Client: The target is a DUF4468 domain-containing protein from a Marinimicrobia bacterium.

Target sequence: MMLTKKISASLLLFAFLWIGCSGAPSGAITEYRTTVGTATIDDFNMLSNKILNRHRYLVDRTLDRGMGAVIECKYEYSGVSNEEALRGIREIRYTLTVEARAKGTGGGMFSVRTITRSYGRFGGSEDWVDIPINDETKRRVKSFANDLKTEFENKIRAF

Starting binder: DDYDESVYRFYDEDGNVIELYDFDDGRYPFYYRGEYYPFPNAEEFERVLRRFYDAYLRRRQQRRQQ

Predicted complex (target, then binder):
């Protein structure tokens, strides 16, 4: 249906049950993903921890997977933008995860990315709610990712 | 090659799922029932994203009052 695919996405989404008549989403997940680069598993472990420490992230746990590894950090706090404050958000925190996944079959190289989830606390509430990532958090995560990318690139060139 | 993306996944207990994507290169697709559809621009994407989040937050608040 070519005409359906050319209709404004806003008009199409009004036809969804959640907008029109049935209800609302009961859950939401937000992820901000940034590509870092390629590394061996040893360089991933060594350099990720070095750059996490430089950017003052605290590691919560490290997980080995059959096809890669994951470094999960403790919550970090971010500023609240004026727009977010007007929506009633009083406090923002986020989690940073650095993930390595195997590239292809048996090459010993891993694709590395960051995964960030952002949470807000509204006035009077103790609950943390998934929220869109704001520009401050994006800049902080991107700064980390760029430094780590540089370290991976420098390691490759040293050979 | 290298790109950043934000993914917003909304779901309910009946198996309805929609995913909204904000790619670093100016694309704003959404995924629904096996198909991808484009948003024409950032303004339309943000308008719909806000509507879904507002609906989610209203339902969450109602559930806390049970």
């Amino acid at each position: 249906m070519m005409l359906t695919k050319k209709i404004s996405a806003s008009l199409l989404l009004f036809a969804f049950l959640w907008i029109g008549c049935s209800g609302a989403p009961s859950g939401a997940i937000t992820e901000y993903r940034t590509t870092v680069g390629t590394a061996t598993i040893d360089d991933f472990n060594m350099l990720s921890n070095k750059i996490l420490n430089r950017h003052r992230y605290l590691v919560d746990r490290t997980l080995d997977r059959g096809m890669g590894a994951v470094i999960e950090c403790k919550y970090e706090y971010s500023g609240v933008s004026n727009e977010e404050a007007l929506r009633g958000i009083r406090e923002i925190r986020y989690t940073l995860t650095v993930e390595a996944r195997a590239k292809g079959t048996g090459g010993g190289m891993f694709s590395v990315r960051t995964i960030t989830r952002s949470y807000g606390r509204f006035g009077g509430s103790e609950d943390w709610v998934d929220i869109p990532i704001n520009d401050e958090t994006k800049r902080r995560v991107k700064s980390f990712a760029n430094d780590l990318k540089t370290e991976f690139e420098n390691k490759i060139r040293a050979f | 090659d290298d790109y950043d993306e934000s993914v917003y996944r909304f779901y309910d207990e009946d198996g309805n799922v929609i995913e909204l994507y904000d790619f670093d290169d100016g694309r704003y697709p959404f995924y629904y029932r096996g198909e991808y559809y484009p948003f024409p621009n950032a303004e339309e994407f943000e308008r719909v994203l806000r509507r879904f989040y507002d609906a989610y937050l209203r339902r969450r608040q109602q559930r806390r009052q049970q």

Consultant: Every structure and binding effect here comes from computation rather than experiment.

Client: Do S6T and R64Q strengthen or weaken the complex?

Consultant: They are predicted to strengthen it, making this candidate the parent. Thr6, in the binder's first strand, only grazes the target, as serine did, though branched threonine generally suits strands. In the helix, Gln64 trades arginine's bonds with target Ser125 and Asp127 for a hydrogen bond to Asp127. Neither change clearly explains the gain.

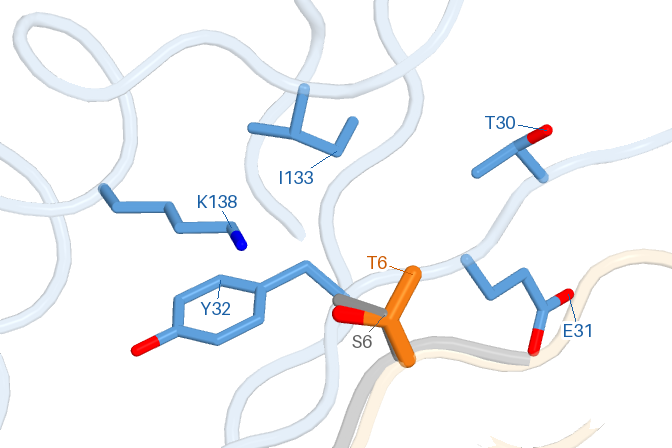
S6T near target Thr30, Glu31, Tyr32 and Lys138, with the old side chain gray, the new orange and target residues blue. These views use one predicted model apiece and draw its polar contacts as dashes; the text goes by what most predictions agree on, which may be fewer bonds.

Client: Might the D4E, R9T candidate bind more poorly?

Consultant: Yes, poorer binding is expected. In the first strand, Glu4 keeps the salt bridge to target Lys142, and Thr9 keeps backbone pairing with target Ile29. But the binder shifts, and its Tyr11 loses backbone pairing with target Gly27.

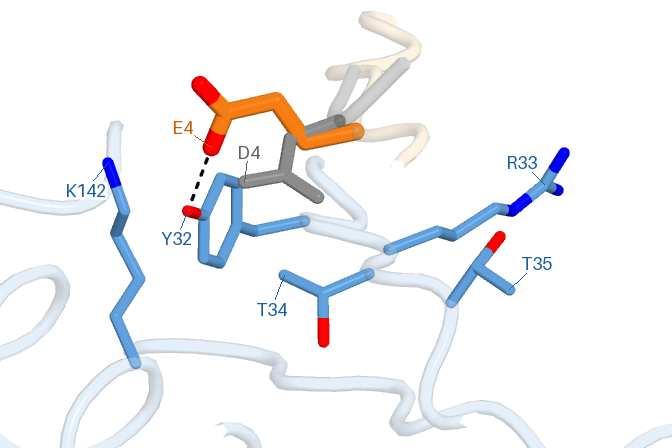
D4E near target Tyr32, Thr34 and Lys142.

Client: Are D2T, R47M, Y56N and R59D likely to reinforce the interaction?

Consultant: No, they likely undermine it severely. Binder Tyr56 spreads its ring over target Pro25 through Ala28 and Val129; asparagine covers less. Asp59 loses arginine's hydrogen bond to the target's Ala24 backbone. These helix losses may drive the accompanying shift in pose.

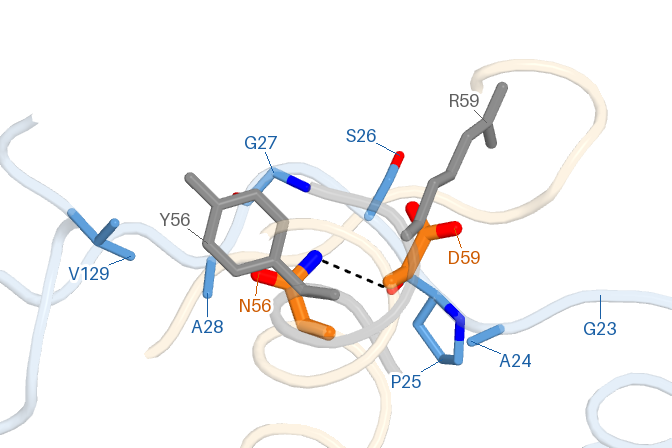
Y56N and R59D near target Ala24, Pro25, Ser26, Ala28 and Val129.

Client: Will the target be bound less tightly after V7I, R9K, R51A and A55L?

Consultant: Yes, less tightly in the prediction. Binder Ile7 and Lys9 preserve backbone pairing, Leu55 still touches target Ala24, and position 51 has no steady contact either way. The contacts don't explain the decline.

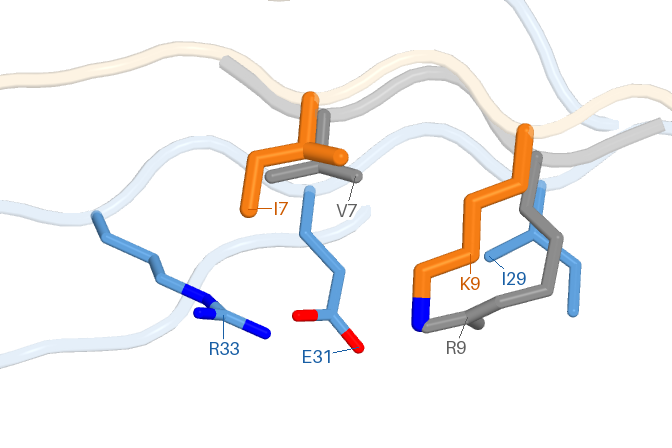
V7I and R9K near target Ile29, Glu31 and Arg33.

Client: Predict the outcome of D1Y, E5Y and F52Y on complex formation.

Consultant: It is predicted to be about unaffected, so the parent stays. Binder Tyr5 replaces glutamate's salt bridge to target Arg33 with a hydrogen bond and keeps the backbone pairing, suggesting the charge is dispensable. Binder Tyr1 and Tyr52 only brush the target.

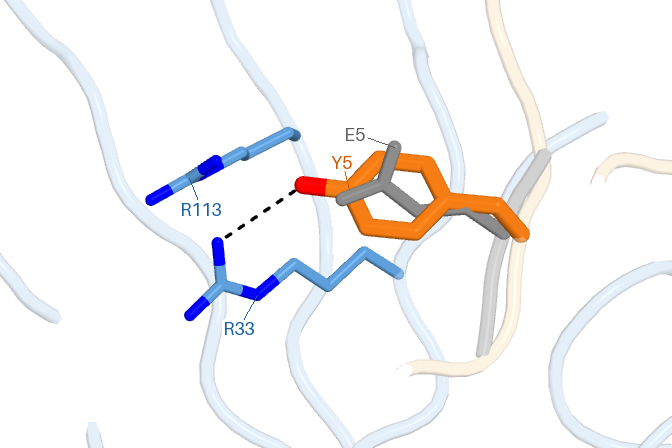
E5Y near target Arg33 and Arg113.

Client: Do D12S, E13A, Y53H and R59Y strengthen or weaken the complex?

Consultant: Neither, by prediction. In the helix, His53 exchanges tyrosine's hydrogen bond to target Thr30 for one to the Asp130 backbone, staying against Pro132. Binder Tyr59 loses target Ala24 but keeps Ser26, while Ser12 meets target Trp18. Gains and losses may cancel.

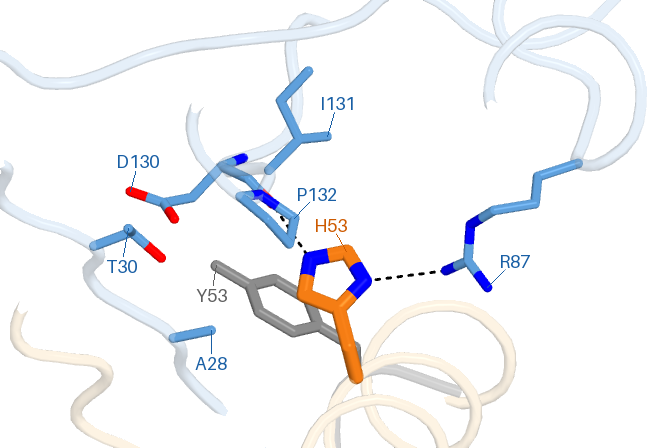
Y53H near target Thr30, Asp130, Ile131 and Pro132.

Client: Might the D4E, Y11W candidate bind more poorly?

Consultant: No, binding should be similar. At the first strand's end, Trp11 retains backbone bonds to target Ser26 and Gly27, and its larger ring adds Ala28. Binder Glu4 appears tolerated, which casts suspicion on R9T in the earlier pair.

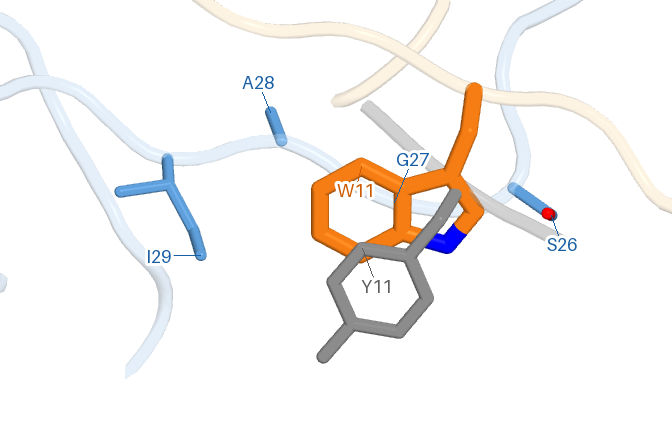
Y11W near target Ser26, Gly27, Ala28 and Ile29.

Client: Are T6V, R51L and Y53W likely to reinforce the interaction?

Consultant: No, they likely leave it as is. Binder Val6 meets target Tyr32, and Leu51 meets target Phe14. Binder Trp53 lies against target Ile131 and Pro132 but lacks the Thr30 hydrogen bond, perhaps offsetting the added hydrophobic contact.

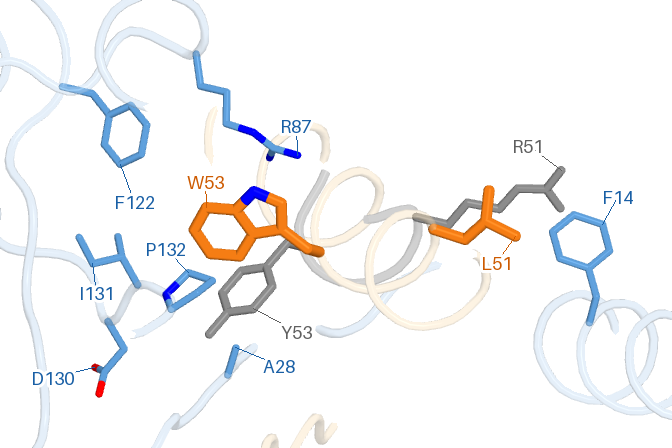
Y53W and R51L near target Phe14, Ile131 and Pro132.

Client: Will the target be bound less tightly after Y11N, V48Q and R59L?

Consultant: Yes, less tightly, as modelled. Binder Asn11 keeps the backbone bonds but has no ring to cover target Gly27 and Ile29. Binder Leu59 loses the hydrogen bond to target Ala24, but so did Tyr59 in a neutral candidate, making the missing ring a likelier cause.

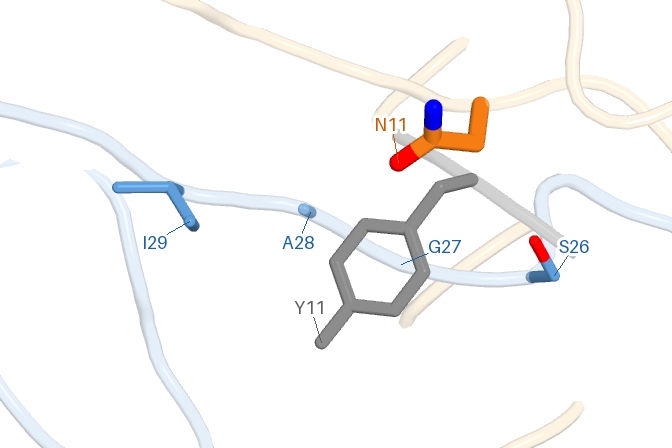
Y11N near target Ser26, Gly27 and Ile29.

Client: Predict the outcome of Y3F, Y8E and R9H on complex formation.

Consultant: It is predicted to be strongly disfavoured. Binder Tyr8 reaches from the first strand to target Thr30 and Pro132. Glutamate hydrogen-bonds to Thr30 but abandons Pro132, whose nonpolar ring probably suits an aromatic partner. Binder His9 keeps its backbone pairing but may share the blame.

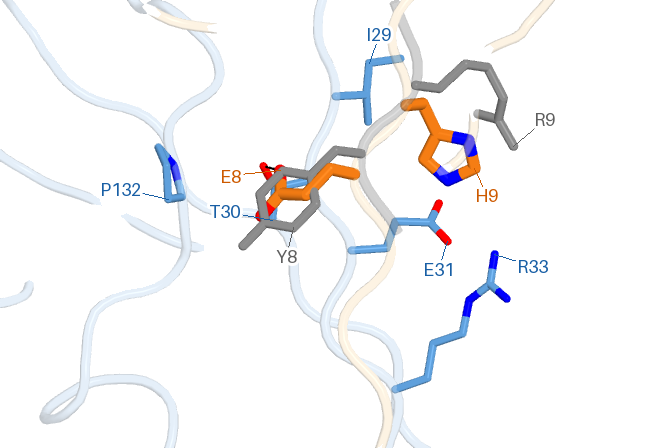
R9H and Y8E near target Ile29, Thr30 and Pro132.

Client: Do E5F, F10V, F39Y and A55L strengthen or weaken the complex?

Consultant: They are predicted to weaken it greatly. Binder Phe10 rests against target Pro25 and Ala28, whereas the shorter valine hardly reaches Ala28. Binder Phe5 forfeits the salt bridge to target Arg33, Leu55 leaves target Ala24, and the pose shifts. Since an aromatic at 5 seemed tolerable before, I suspect F10V, possibly with A55L.

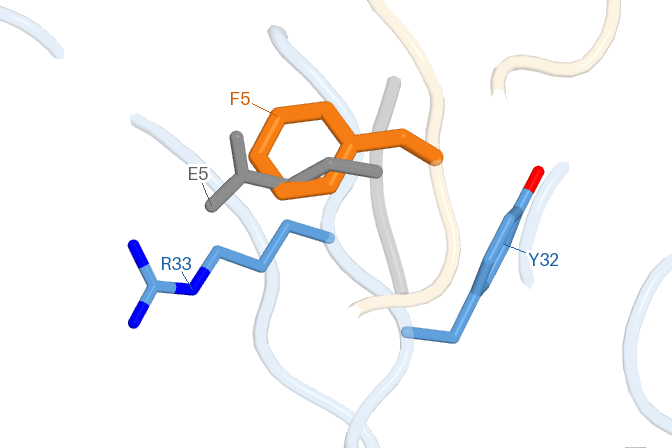
E5F near target Tyr32 and Arg33.

Client: Might the Y11W, R50Y, Y53H, L57V candidate bind more poorly?

Consultant: No, it should bind better, and it becomes the parent. In the helix, Arg50 had no steady contact, while tyrosine settles against target Arg87 and Pro132 and removes a positive charge near that arginine. Binder Val57 keeps target Phe122. Trp11 and His53 repeat their contacts from neutral candidates, so Tyr50 is a plausible contributor, though nothing isolates it.

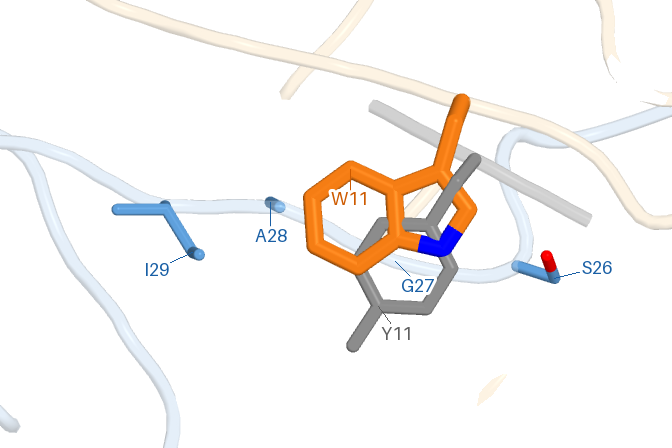
Y11W near target Ser26, Gly27, Ala28 and Ile29.

Client: Are R60G and Q61I likely to reinforce the interaction?

Consultant: No, they likely undermine it. Binder Arg60 forms a salt bridge with target Asp127 and leans on Val129. Glycine supplies neither and generally destabilizes helices. Binder Ile61 also loses glutamine's faint contact with target Phe122.

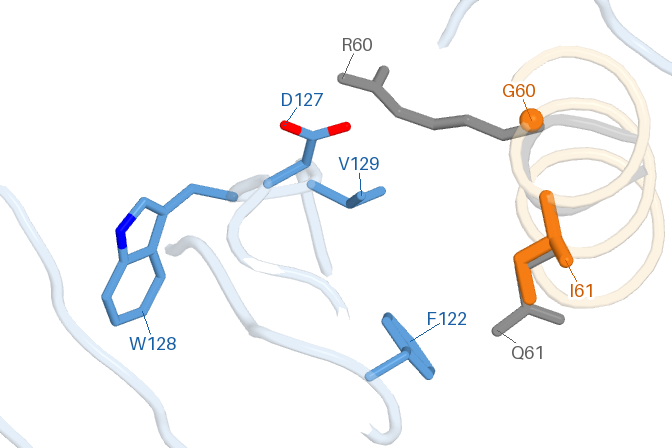
R60G and Q61I near target Phe122, Asp127 and Val129.

Client: Will the target be bound less tightly after D4E, Y36E and R59Y?

Consultant: No, about equally tightly by prediction. Binder Glu4 preserves the salt bridge to target Lys142, Tyr59 again retains target Ser26, and position 36, in the fourth strand, stays off the interface.

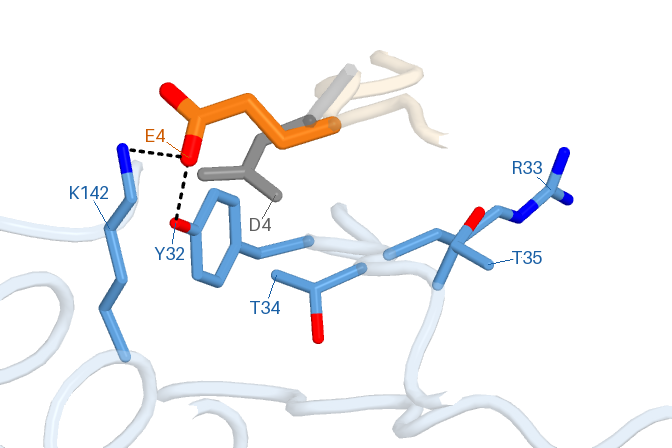
D4E near target Tyr32, Thr34 and Lys142.

Client: Predict the outcome of D2V and Y8L on complex formation.

Consultant: It is predicted to be strongly disfavoured. In the opening loop, Val2 trades aspartate's salt bridge with target Lys149 for contact with Thr34, Ala145, Asn146 and Lys149. Binder Leu8, however, loses target Pro132 and only skims Thr30. As with Glu8, the missing ring may be the cost.

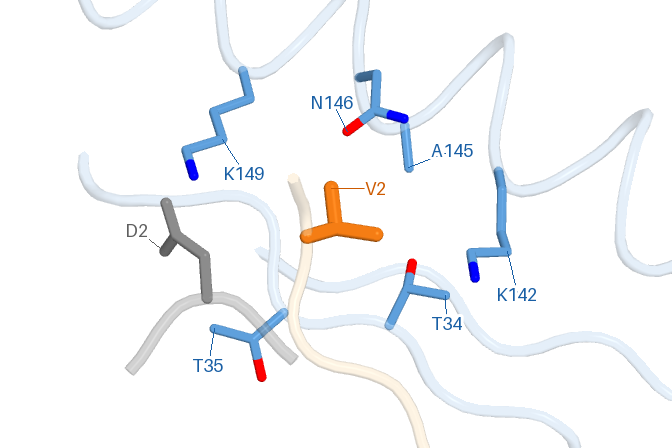
D2V near target Thr34, Ala145, Asn146 and Lys149, with the old binder laid onto the new pose.

Client: Do D2I, V7A and E44I strengthen or weaken the complex?

Consultant: They are predicted to strengthen it, and all are kept. Binder Ile2 gives up the salt bridge to nestle between target strand residues Thr34 and Thr35 and helix residues Ala145, Asn146 and Lys149. Binder Tyr3 gains backbone pairing with Thr35. Valine made similar contacts, but alongside the loss of Tyr8, so this packing may help. Binder Ala7 keeps its backbone pairing, and Ile44 makes no steady contact.

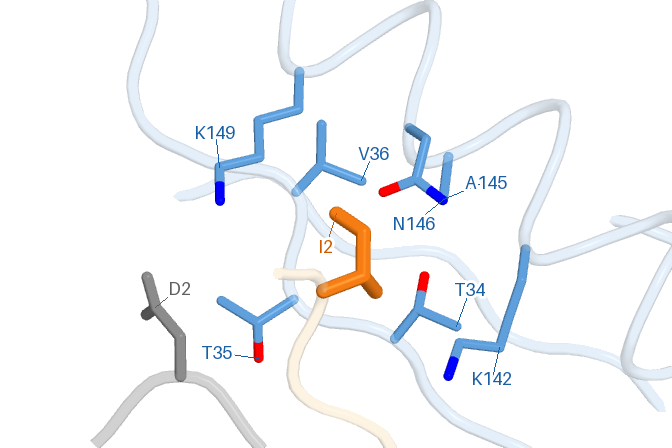
D2I near target Thr34, Thr35, Ala145, Asn146 and Lys149, with the old binder laid onto the new pose.

Client: Which design is best overall?

Consultant: This last candidate, predicted to bind far better than the start, with a confidently modelled interface. It carries D2I, S6T, V7A, Y11W, E44I, R50Y, Y53H, L57V and R64Q.

Final binder: DIYDETAYRFWDEDGNVIELYDFDDGRYPFYYRGEYYPFPNAEIFERVLYRFHDAYVRRRQQRQQQ

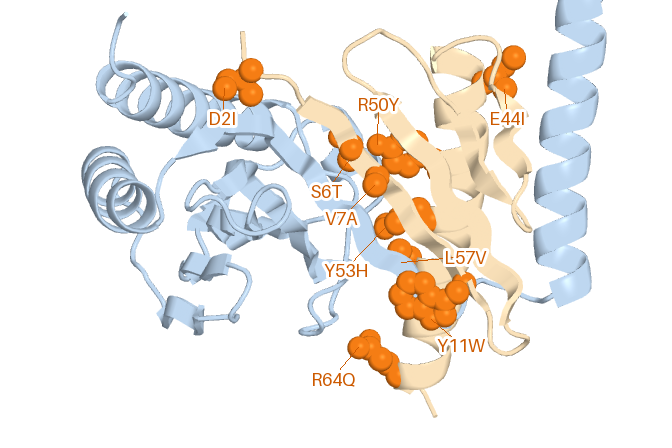
The final complex, with the target pale blue, the binder pale orange and side chains that differ from the start as orange spheres.

Client: What does this target want from a binder?

Consultant: The predictions favour a strand whose backbone pairs along target Ser26 to Thr35, with aromatics at binder positions 8, 10 and 11 covering target Pro132, Pro25 and Ile29. They favour isoleucine at 2 and either acid at 4, facing target Lys142.

From the helix, they favour rings at 50 and 53 beside target Pro132, Tyr56 over target Pro25 to Ala28, a hydrophobic residue at 57 against target Phe122, and Arg60 opposite target Asp127. Arginine or tyrosine fits at 59.

They disfavour losing the rings at 8, 10, 11 or 56, and glycine at 60. Replacing Arg9 or placing leucine at 55 also accompanies only weaker predicted binding, for unclear reasons. Because edits come in groups, each single-position preference remains an inference.